# Nanobody edits against a MIP18 family-like protein

Target, a MIP18 family-like domain-containing protein from Sphingobacteriaceae: MASFDITDPNSFLKEQMMETLRLVMDPELHINIIDLGLVYGIEIEAPKKRVKVEMTLSSSYCPMGESIVSAVKNCIEGHYEGYEATVDLVWEPVWSYDSITDEGKRLLGL

Starting nanobody: QVQLQESGGGLVQAGGSLRLSCAASGYTGEFDSMAWYRQAPGKEREFVAAIFSGGSTLYADSVKGRFTISRDNAKNTVYLQMNSLKPEDTAVYYCAASIIEGGILIRYWGQGTQVTVSS

The two are predicted to dock like this:
Amino acid sequence: MASFDITDPNSFLKEQMMETLRLVMDPELHINIIDLGLVYGIEIEAPKKRVKVEMTLSSSYCPMGESIVSAVKNCIEGHYEGYEATVDLVWEPVWSYDSITDEGKRLLGL
Amino acid sequence: QVQLQESGGGLVQAGGSLRLSCAASGYTGEFDSMAWYRQAPGKEREFVAAIFSGGSTLYADSVKGRFTISRDNAKNTVYLQMNSLKPEDTAVYYCAASIIEGGILIRYWGQGTQVTVSS
Repeated sequence: MASFDITDPNSFLKEQMMETLRLVMDPELHINIIDLGLVYGIEIEAPKKRVKVEMTLSSSYCPMGESIVSAVKNCIEGHYEGYEATVDLVWEPVWSYDSITDEGKRLLGL
Repeated sequence: QVQLQESGGGLVQAGGSLRLSCAASGYTGEFDSMAWYRQAPGKEREFVAAIFSGGSTLYADSVKGRFTISRDNAKNTVYLQMNSLKPEDTAVYYCAASIIEGGILIRYWGQGTQVTVSS
């Protein structure tokens, strides 16, 4: 879950972007990437209208990885005019059961 | 009648390996997920591993890298290969299988199999 500083004027924008990213689905599990806990953070450089999405994949081997990265970038740039999005794929912390939201666990039948 | 039967439990020394099996009968379709849970004395049942109909797997942090879940698609059988076993892995291991239809979760449980890891 992305952390927020409520004194940061970008705080509401980060929250909106997290919600918007629920439109991006993991192609193997068919659950949105937010409820899967795949997004670790969002950083906004407001003066430059740049955003970096820090995230991981559900498998360390994932042939759909470039597809998911492109979907995230397109989702943000399509919904937030003028923003340039980059995706930073990371492998720490290792994605696991504890990364998944309660809603994600429900949707997976866990 | 869907029934799940675990096998392969037993006593093993720390550092050893065991392979658990869970065979499902009474269901002709494919489960949406099959999973292993465990419960040690005086503790709550906890998730161990799952495999989904598409082949994706999921592990608890405490077992990742040591345990491997797999499934024989020709048989409704799921396996848990447990390597580098620790005394902390001592528990009754339960197999679970789930069907999700129309947003409704139906879950079936096995009777459990005891795994005991001696130091």

The site combines the target's loop around Glu28 and Leu29, its stretch from Trp95 to Ile100, and its tail, ending in Leu108, Gly109 and Leu110. The binder's CDR2 loop reaches all three, while CDR3 meets the tail. Numbering is sequential along each chain, without an antibody scheme.

All structures and changes in binding here are computed predictions, not measurements. Each round edits the working design, the best so far.

## CDR2 and the target's Glu28 loop

Problem 1. Binder Ser56 hydrogen-bonds to target Glu28 and touches Leu29; binder Leu58 rests against target Trp95, Ser96, Tyr97 and Ile100. What do p.Ser56Thr and p.Leu58Phe do?

Solution. The pair comes out behind in the prediction, with no reliable placement. Either larger side chain may crowd its neighbours.

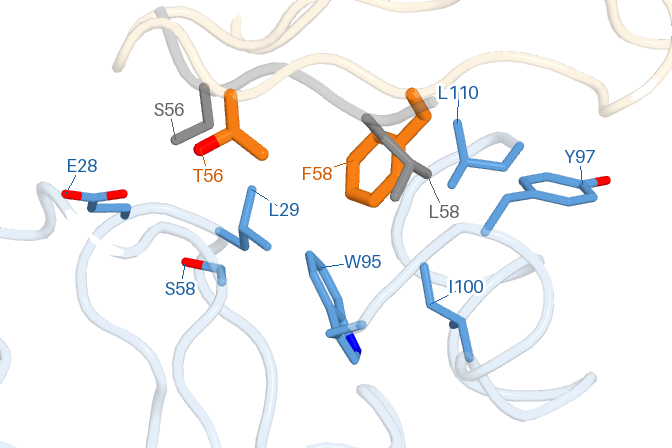
Edits p.Ser56Thr and p.Leu58Phe, old side chains gray and new orange, near target Glu28, Leu29, Trp95 and Tyr97 in blue. In every panel, a dashed line is a polar contact in that particular model; only those that persist from model to model count as bonds in the text.

Problem 2. Binder Gly54 has no stable target contact. How does p.Gly54Asn fare?

Solution. It comes out ahead and joins the working design. Asn54 hydrogen-bonds to target Glu28's backbone, and binder Ser33 and Ser98 gain contacts with target Gly109. These may outweigh the losses: Ser56's original bond to Glu28, and some packing by binder Leu58.

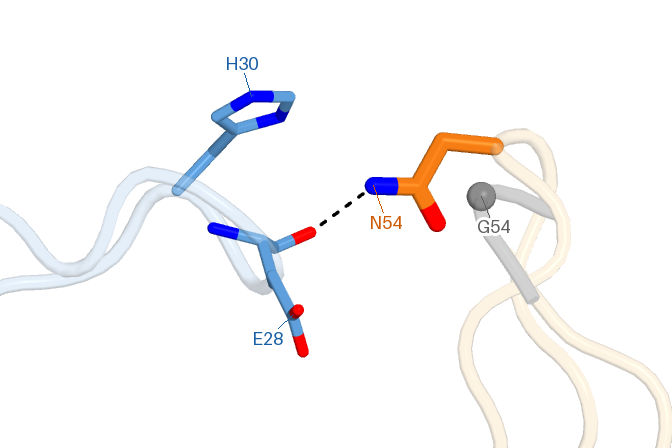
Edit p.Gly54Asn beside target Glu28 and His30.

## CDR3 and the target's tail

Problem 3. Neither Thr28 nor Ile99 of the binder consistently touches the target. What follows from p.Thr28Asp with p.Ile99Gly?

Solution. The variant falls far behind and cannot be placed confidently. Contacts do not explain this, though glycine might loosen CDR3.

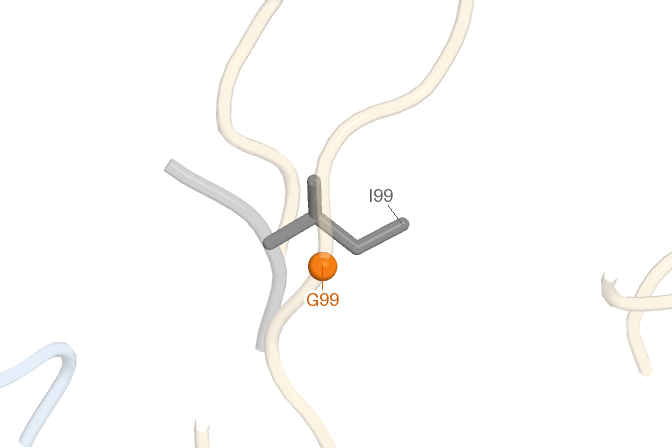
Edit p.Ile99Gly laid onto the earlier pose, with no target residue close enough to draw.

Problem 4. Binder Leu58 touches target Trp95 and Tyr97; binder Ser98 touches target Gly109 and hydrogen-bonds to its backbone. What about p.Leu58Phe with p.Ser98Ala?

Solution. The prediction puts them far behind, leaving the pose uncertain. Alanine lacks serine's bonding hydroxyl, and phenylalanine may be too bulky, but neither edit is isolated.

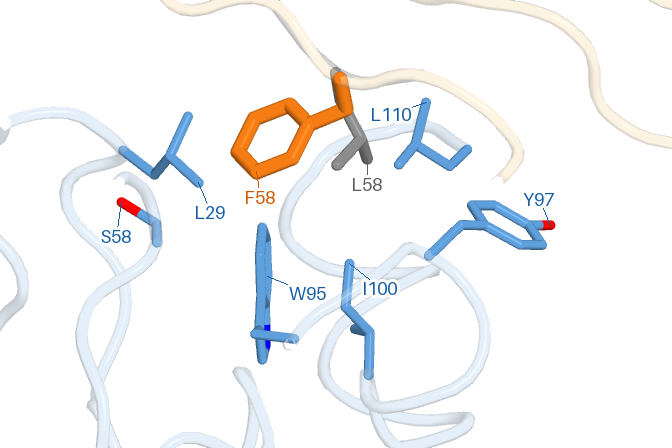
Edit p.Leu58Phe laid onto the earlier pose, near target Trp95, Tyr97 and Ile100.

Problem 5. Binder Arg107 lies against target Leu110 and hydrogen-bonds to the backbone there and at Gly109. What does p.Arg107Glu do?

Solution. It lands far behind, without a dependable pose. Glutamate cannot donate hydrogen bonds to backbone carbonyls, and the target's terminal carboxylate may repel it.

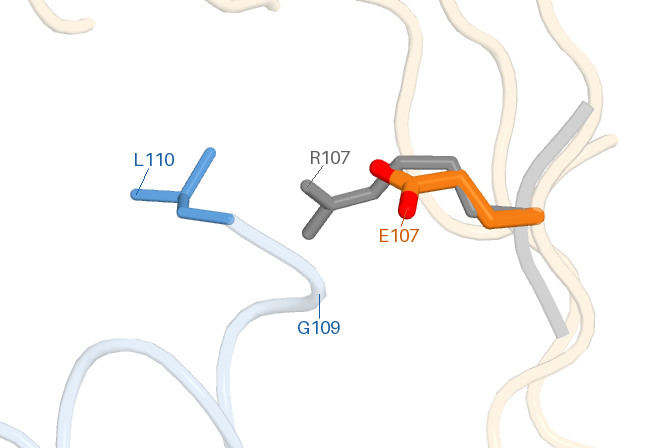
Edit p.Arg107Glu laid onto the earlier pose, beside target Gly109 and Leu110.

Problem 6. Binder Ile100 only grazes target Arg106 through Gly109. Does p.Ile100Leu matter?

Solution. It comes out behind, and no trustworthy arrangement emerges. Such light contacts explain little; isoleucine's branching near the backbone may help shape CDR3.

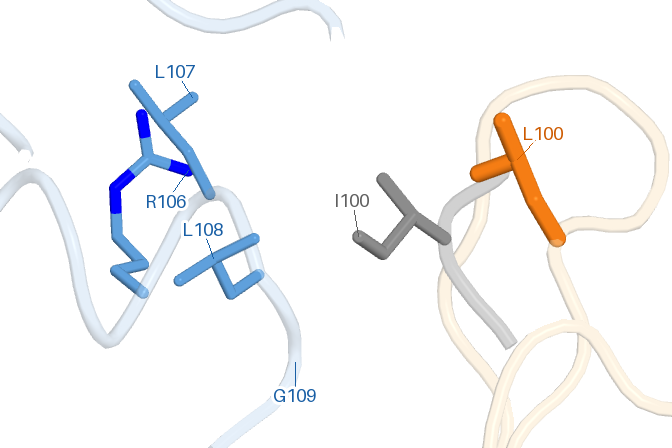
Edit p.Ile100Leu near target Arg106, Leu107, Leu108 and Gly109.

## CDR1 and the neighbouring loops

Problem 7. Binder Asp32 has no lasting target contact, while Ser56 hydrogen-bonds to target Glu28's backbone. How do p.Asp32Arg and p.Ser56Ile fare?

Solution. They come out ahead in the prediction, and both are kept. Arg32 bonds to target Leu107's backbone, and Ile56 settles against target Glu28, Leu29 and Trp95. Binder Leu58 regains its packing and Tyr59 bonds backbone to backbone with target Tyr97, although binder Ser33 loses its bond. Arginine's reach and isoleucine's hydrophobic surface could each contribute.

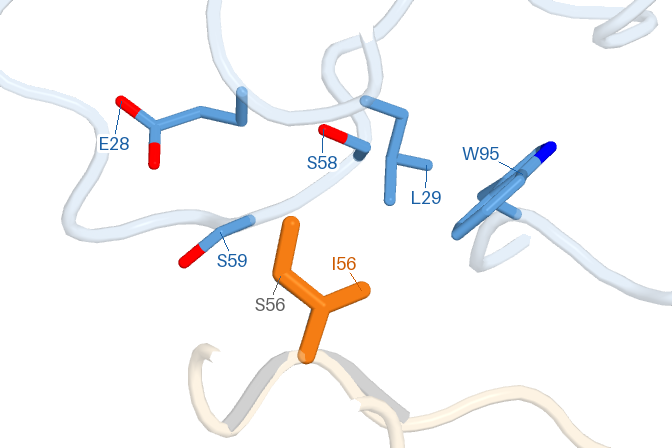
Edit p.Ser56Ile near target Glu28, Leu29 and Trp95, with the old binder laid onto the new pose.

Problem 8. Binder Thr28 still makes no regular target contact. What does p.Thr28Asp do alone?

Solution. It comes out about level and is not kept. Asp28 finds no partner either, which suggests that p.Ile99Gly drives the result of round 3.

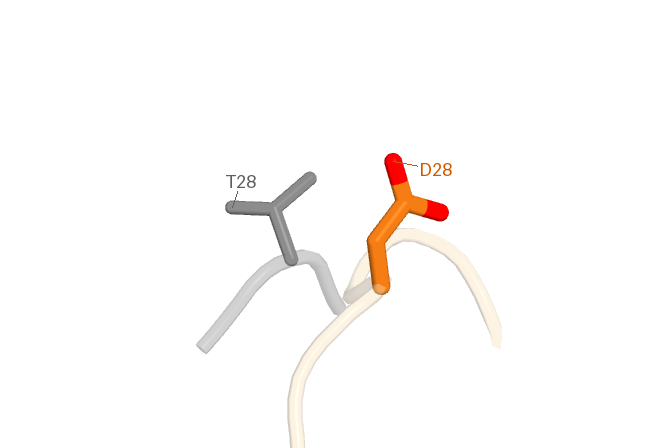
Edit p.Thr28Asp, with no target residue close enough to draw.

Problem 9. Binder Tyr59 shares a backbone hydrogen bond with target Tyr97; binder Arg107 touches target Leu110 and bonds to its backbone. What happens with p.Tyr59Glu and p.Arg107Tyr?

Solution. This variant falls behind. Glu59 has no steady contact, and Tyr107 leans on target Gly109 without bonding. Binder Phe47, Leu58 and Asp61 also lose contacts. Losing hydrogen bonds plausibly hurts, but either edit could be responsible.

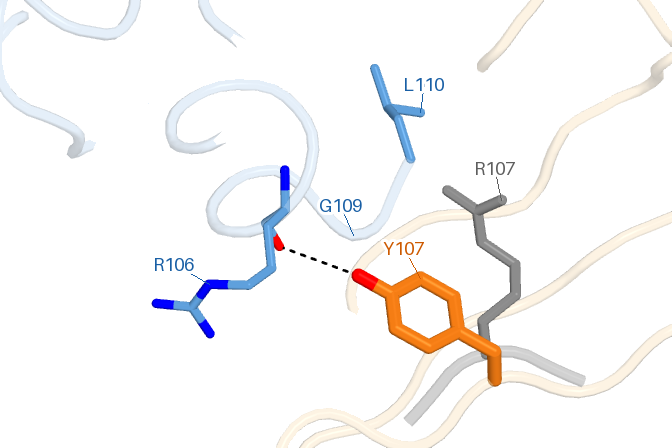
Edit p.Arg107Tyr near target Arg106, Gly109 and Leu110, with the old binder laid onto the new pose.

## CDR2 around the target's Leu29

Problem 10. Binder Phe52 sits against target Leu29, Leu108 and Leu110, and binder Ile56 against target Glu28, Leu29 and Trp95. What do p.Phe52His and p.Ile56Ser do?

Solution. Together they come out far behind, with no convincing placement. Both add polarity, which probably suits this largely hydrophobic patch poorly.

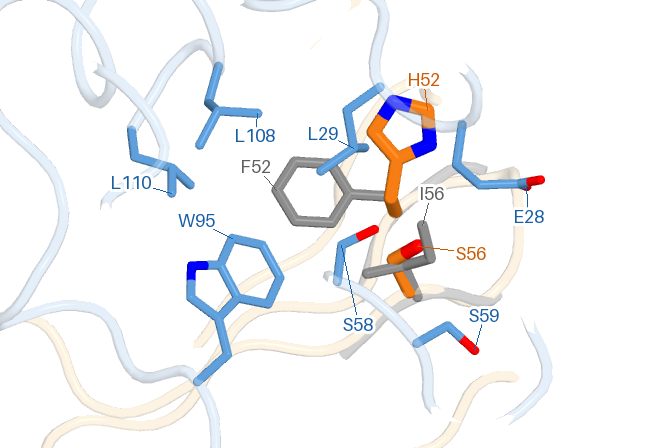
Edits p.Phe52His and p.Ile56Ser laid onto the earlier pose, near target Leu29, Trp95, Leu108 and Leu110.

Problem 11. Binder Asn54 hydrogen-bonds to target Glu28's backbone. What follows from reverting it with p.Asn54Gly?

Solution. The prediction is about even, so Asn54 stays. Glycine loses the bond, while binder Arg32 gains one to target Leu29's backbone. That may compensate, making asparagine less useful than in round 2.

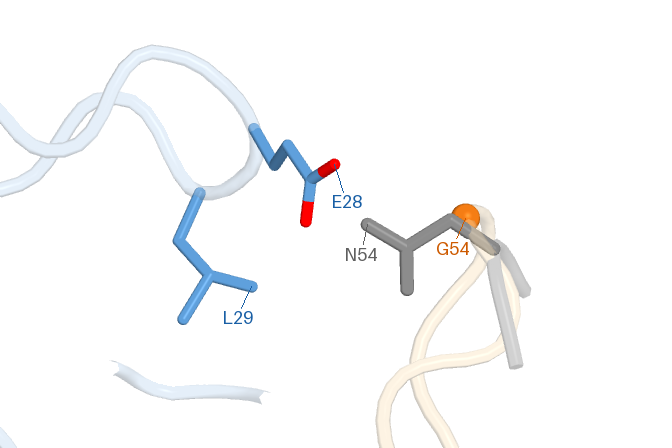
Edit p.Asn54Gly beside target Glu28 and Leu29.

Problem 12. Binder Phe52 still touches target Leu29, Leu108 and Leu110, and binder Asn54 still bonds to target Glu28. How do p.Phe52Leu and p.Asn54Tyr fare?

Solution. The pair comes out ahead and enters the working design. Leu52 retains target Leu29 and Leu108, while Tyr54 lies against Glu28. Binder Arg32 adds a bond to target Leu29's backbone and packing against Leu108, whose backbone now bonds to binder Ser33. Binder Phe47, Tyr59 and Asp61 lose contacts. The smaller leucine may let CDR1 approach, although its effect cannot be separated from tyrosine's.

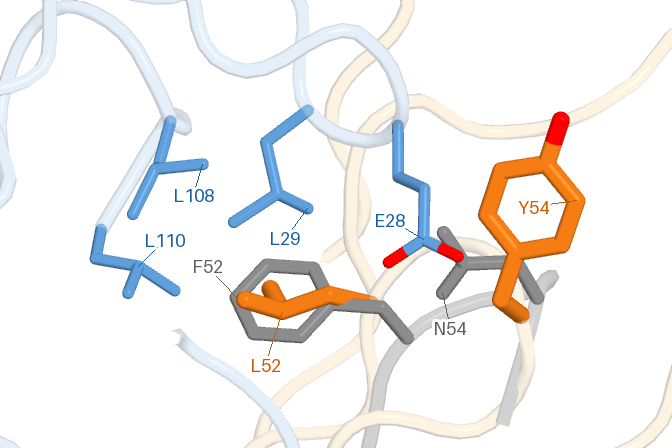
Edits p.Phe52Leu and p.Asn54Tyr among target Glu28, Leu29, Leu108 and Leu110.

## Where the target's helix meets its tail

Problem 13. Binder Arg32 bonds to the target backbone at Leu29 and Leu107 and touches Ile31 and Leu108. What does p.Arg32Asn do?

Solution. It drops behind in the prediction. Asn32 holds no steady contact, and target Leu110 touches binder Leu52 instead of Ala50. Asparagine is probably too short to bridge the target's loop and helix.

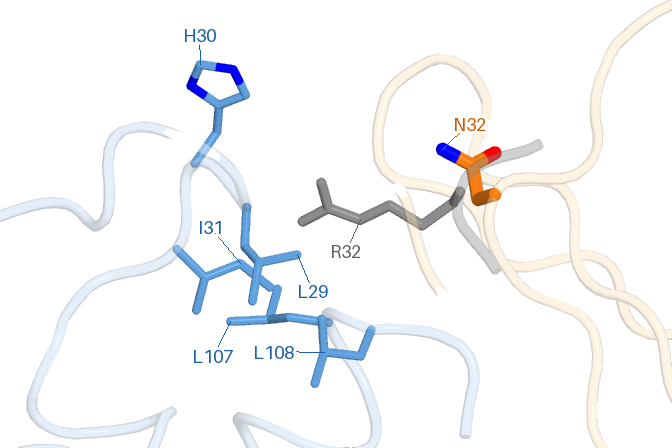
Edit p.Arg32Asn near target Leu29, Ile31, Leu107 and Leu108.

Problem 14. Binder Tyr54 rests on target Glu28, and binder Leu105 on target Gly109. What about p.Tyr54Arg with p.Leu105Asp?

Solution. They come out behind. Arg54 still touches Glu28, and Asp105 forms a salt bridge with target Arg106, but binder Arg32 and Ser98 lose bonds to the target backbone at Leu29 and Gly109. The salt bridge may not repay those losses.

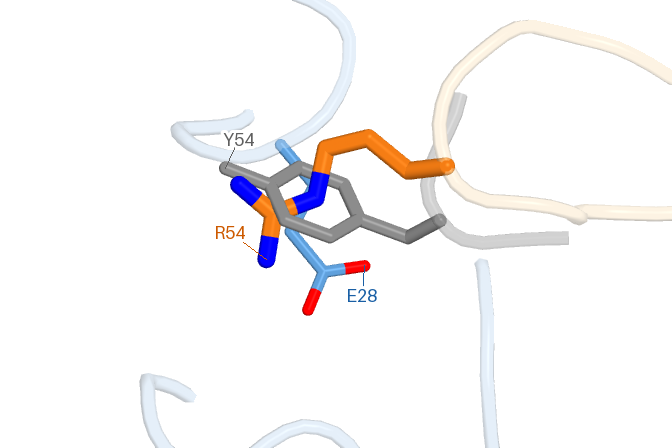
Edit p.Tyr54Arg beside target Glu28.

Problem 15. With binder Leu105 against target Gly109, how does p.Leu105Phe fare?

Solution. The prediction places it behind. Phe105 spreads across target Arg106, Leu107 and Gly109, but binder Leu58 loses touch with target Tyr97. The ring may tilt the binder, trading distant packing for local contact.

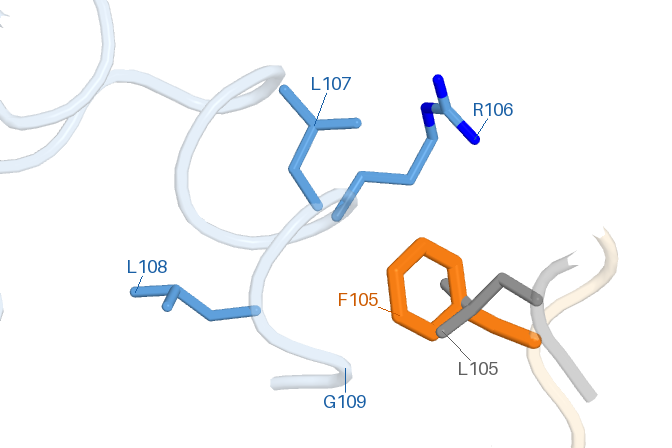
Edit p.Leu105Phe near target Arg106, Leu107, Leu108 and Gly109.

Problem 16. Binder Ser33 hydrogen-bonds to target Leu108's backbone. What does p.Ser33Asn do?

Solution. It comes out behind. Asn33 bonds to the target backbone at Leu108 and Gly109 and touches Leu110. However, binder Arg32 loses target Leu29 and Leu108, and binder Ala50 loses Leu110. The larger residue appears to displace useful neighbours.

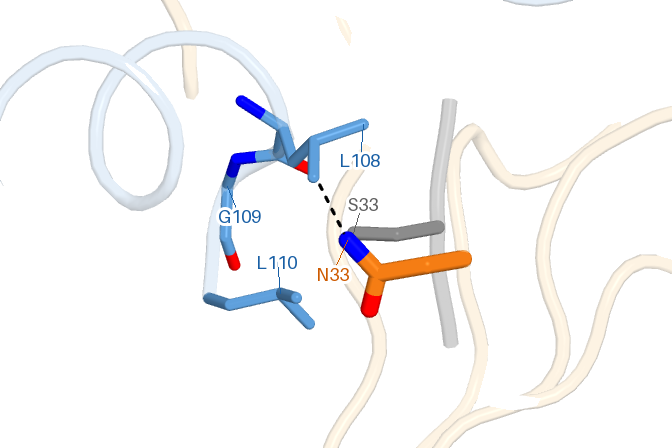
Edit p.Ser33Asn beside target Leu108, Gly109 and Leu110.

## The whole interface

The best design comes from round 12 and carries p.Asp32Arg, p.Phe52Leu, p.Gly54Tyr and p.Ser56Ile. It comes out far ahead of the start in the prediction, with a moderately confident interface.

Its sequence: QVQLQESGGGLVQAGGSLRLSCAASGYTGEFRSMAWYRQAPGKEREFVAAILSYGITLYADSVKGRFTISRDNAKNTVYLQMNSLKPEDTAVYYCAASIIEGGILIRYWGQGTQVTVSS

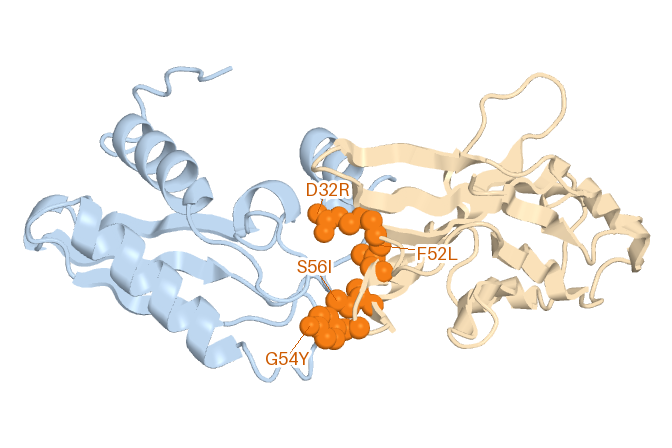
The final complex, with the target pale blue, the binder pale orange and side chains that differ from the start as orange spheres.

The predictions favor aliphatic side chains at binder positions 52, 56 and 58, covering target Leu29, Trp95, Tyr97 and Leu108, though that evidence comes from paired edits. Position 54 appears more tolerant.

They also favor hydrogen-bond donors facing the target's backbone: long arginines at binder positions 32 and 107, and small serines at 33 and 98. In CDR3, they support keeping Leu105, along with Ile99 and Ile100 despite those isoleucines' scant contact.

They disfavor making the hydrophobic patch polar, reversing the charge at binder position 107, and enlarging positions 33 or 105, where extra local contacts come with losses elsewhere.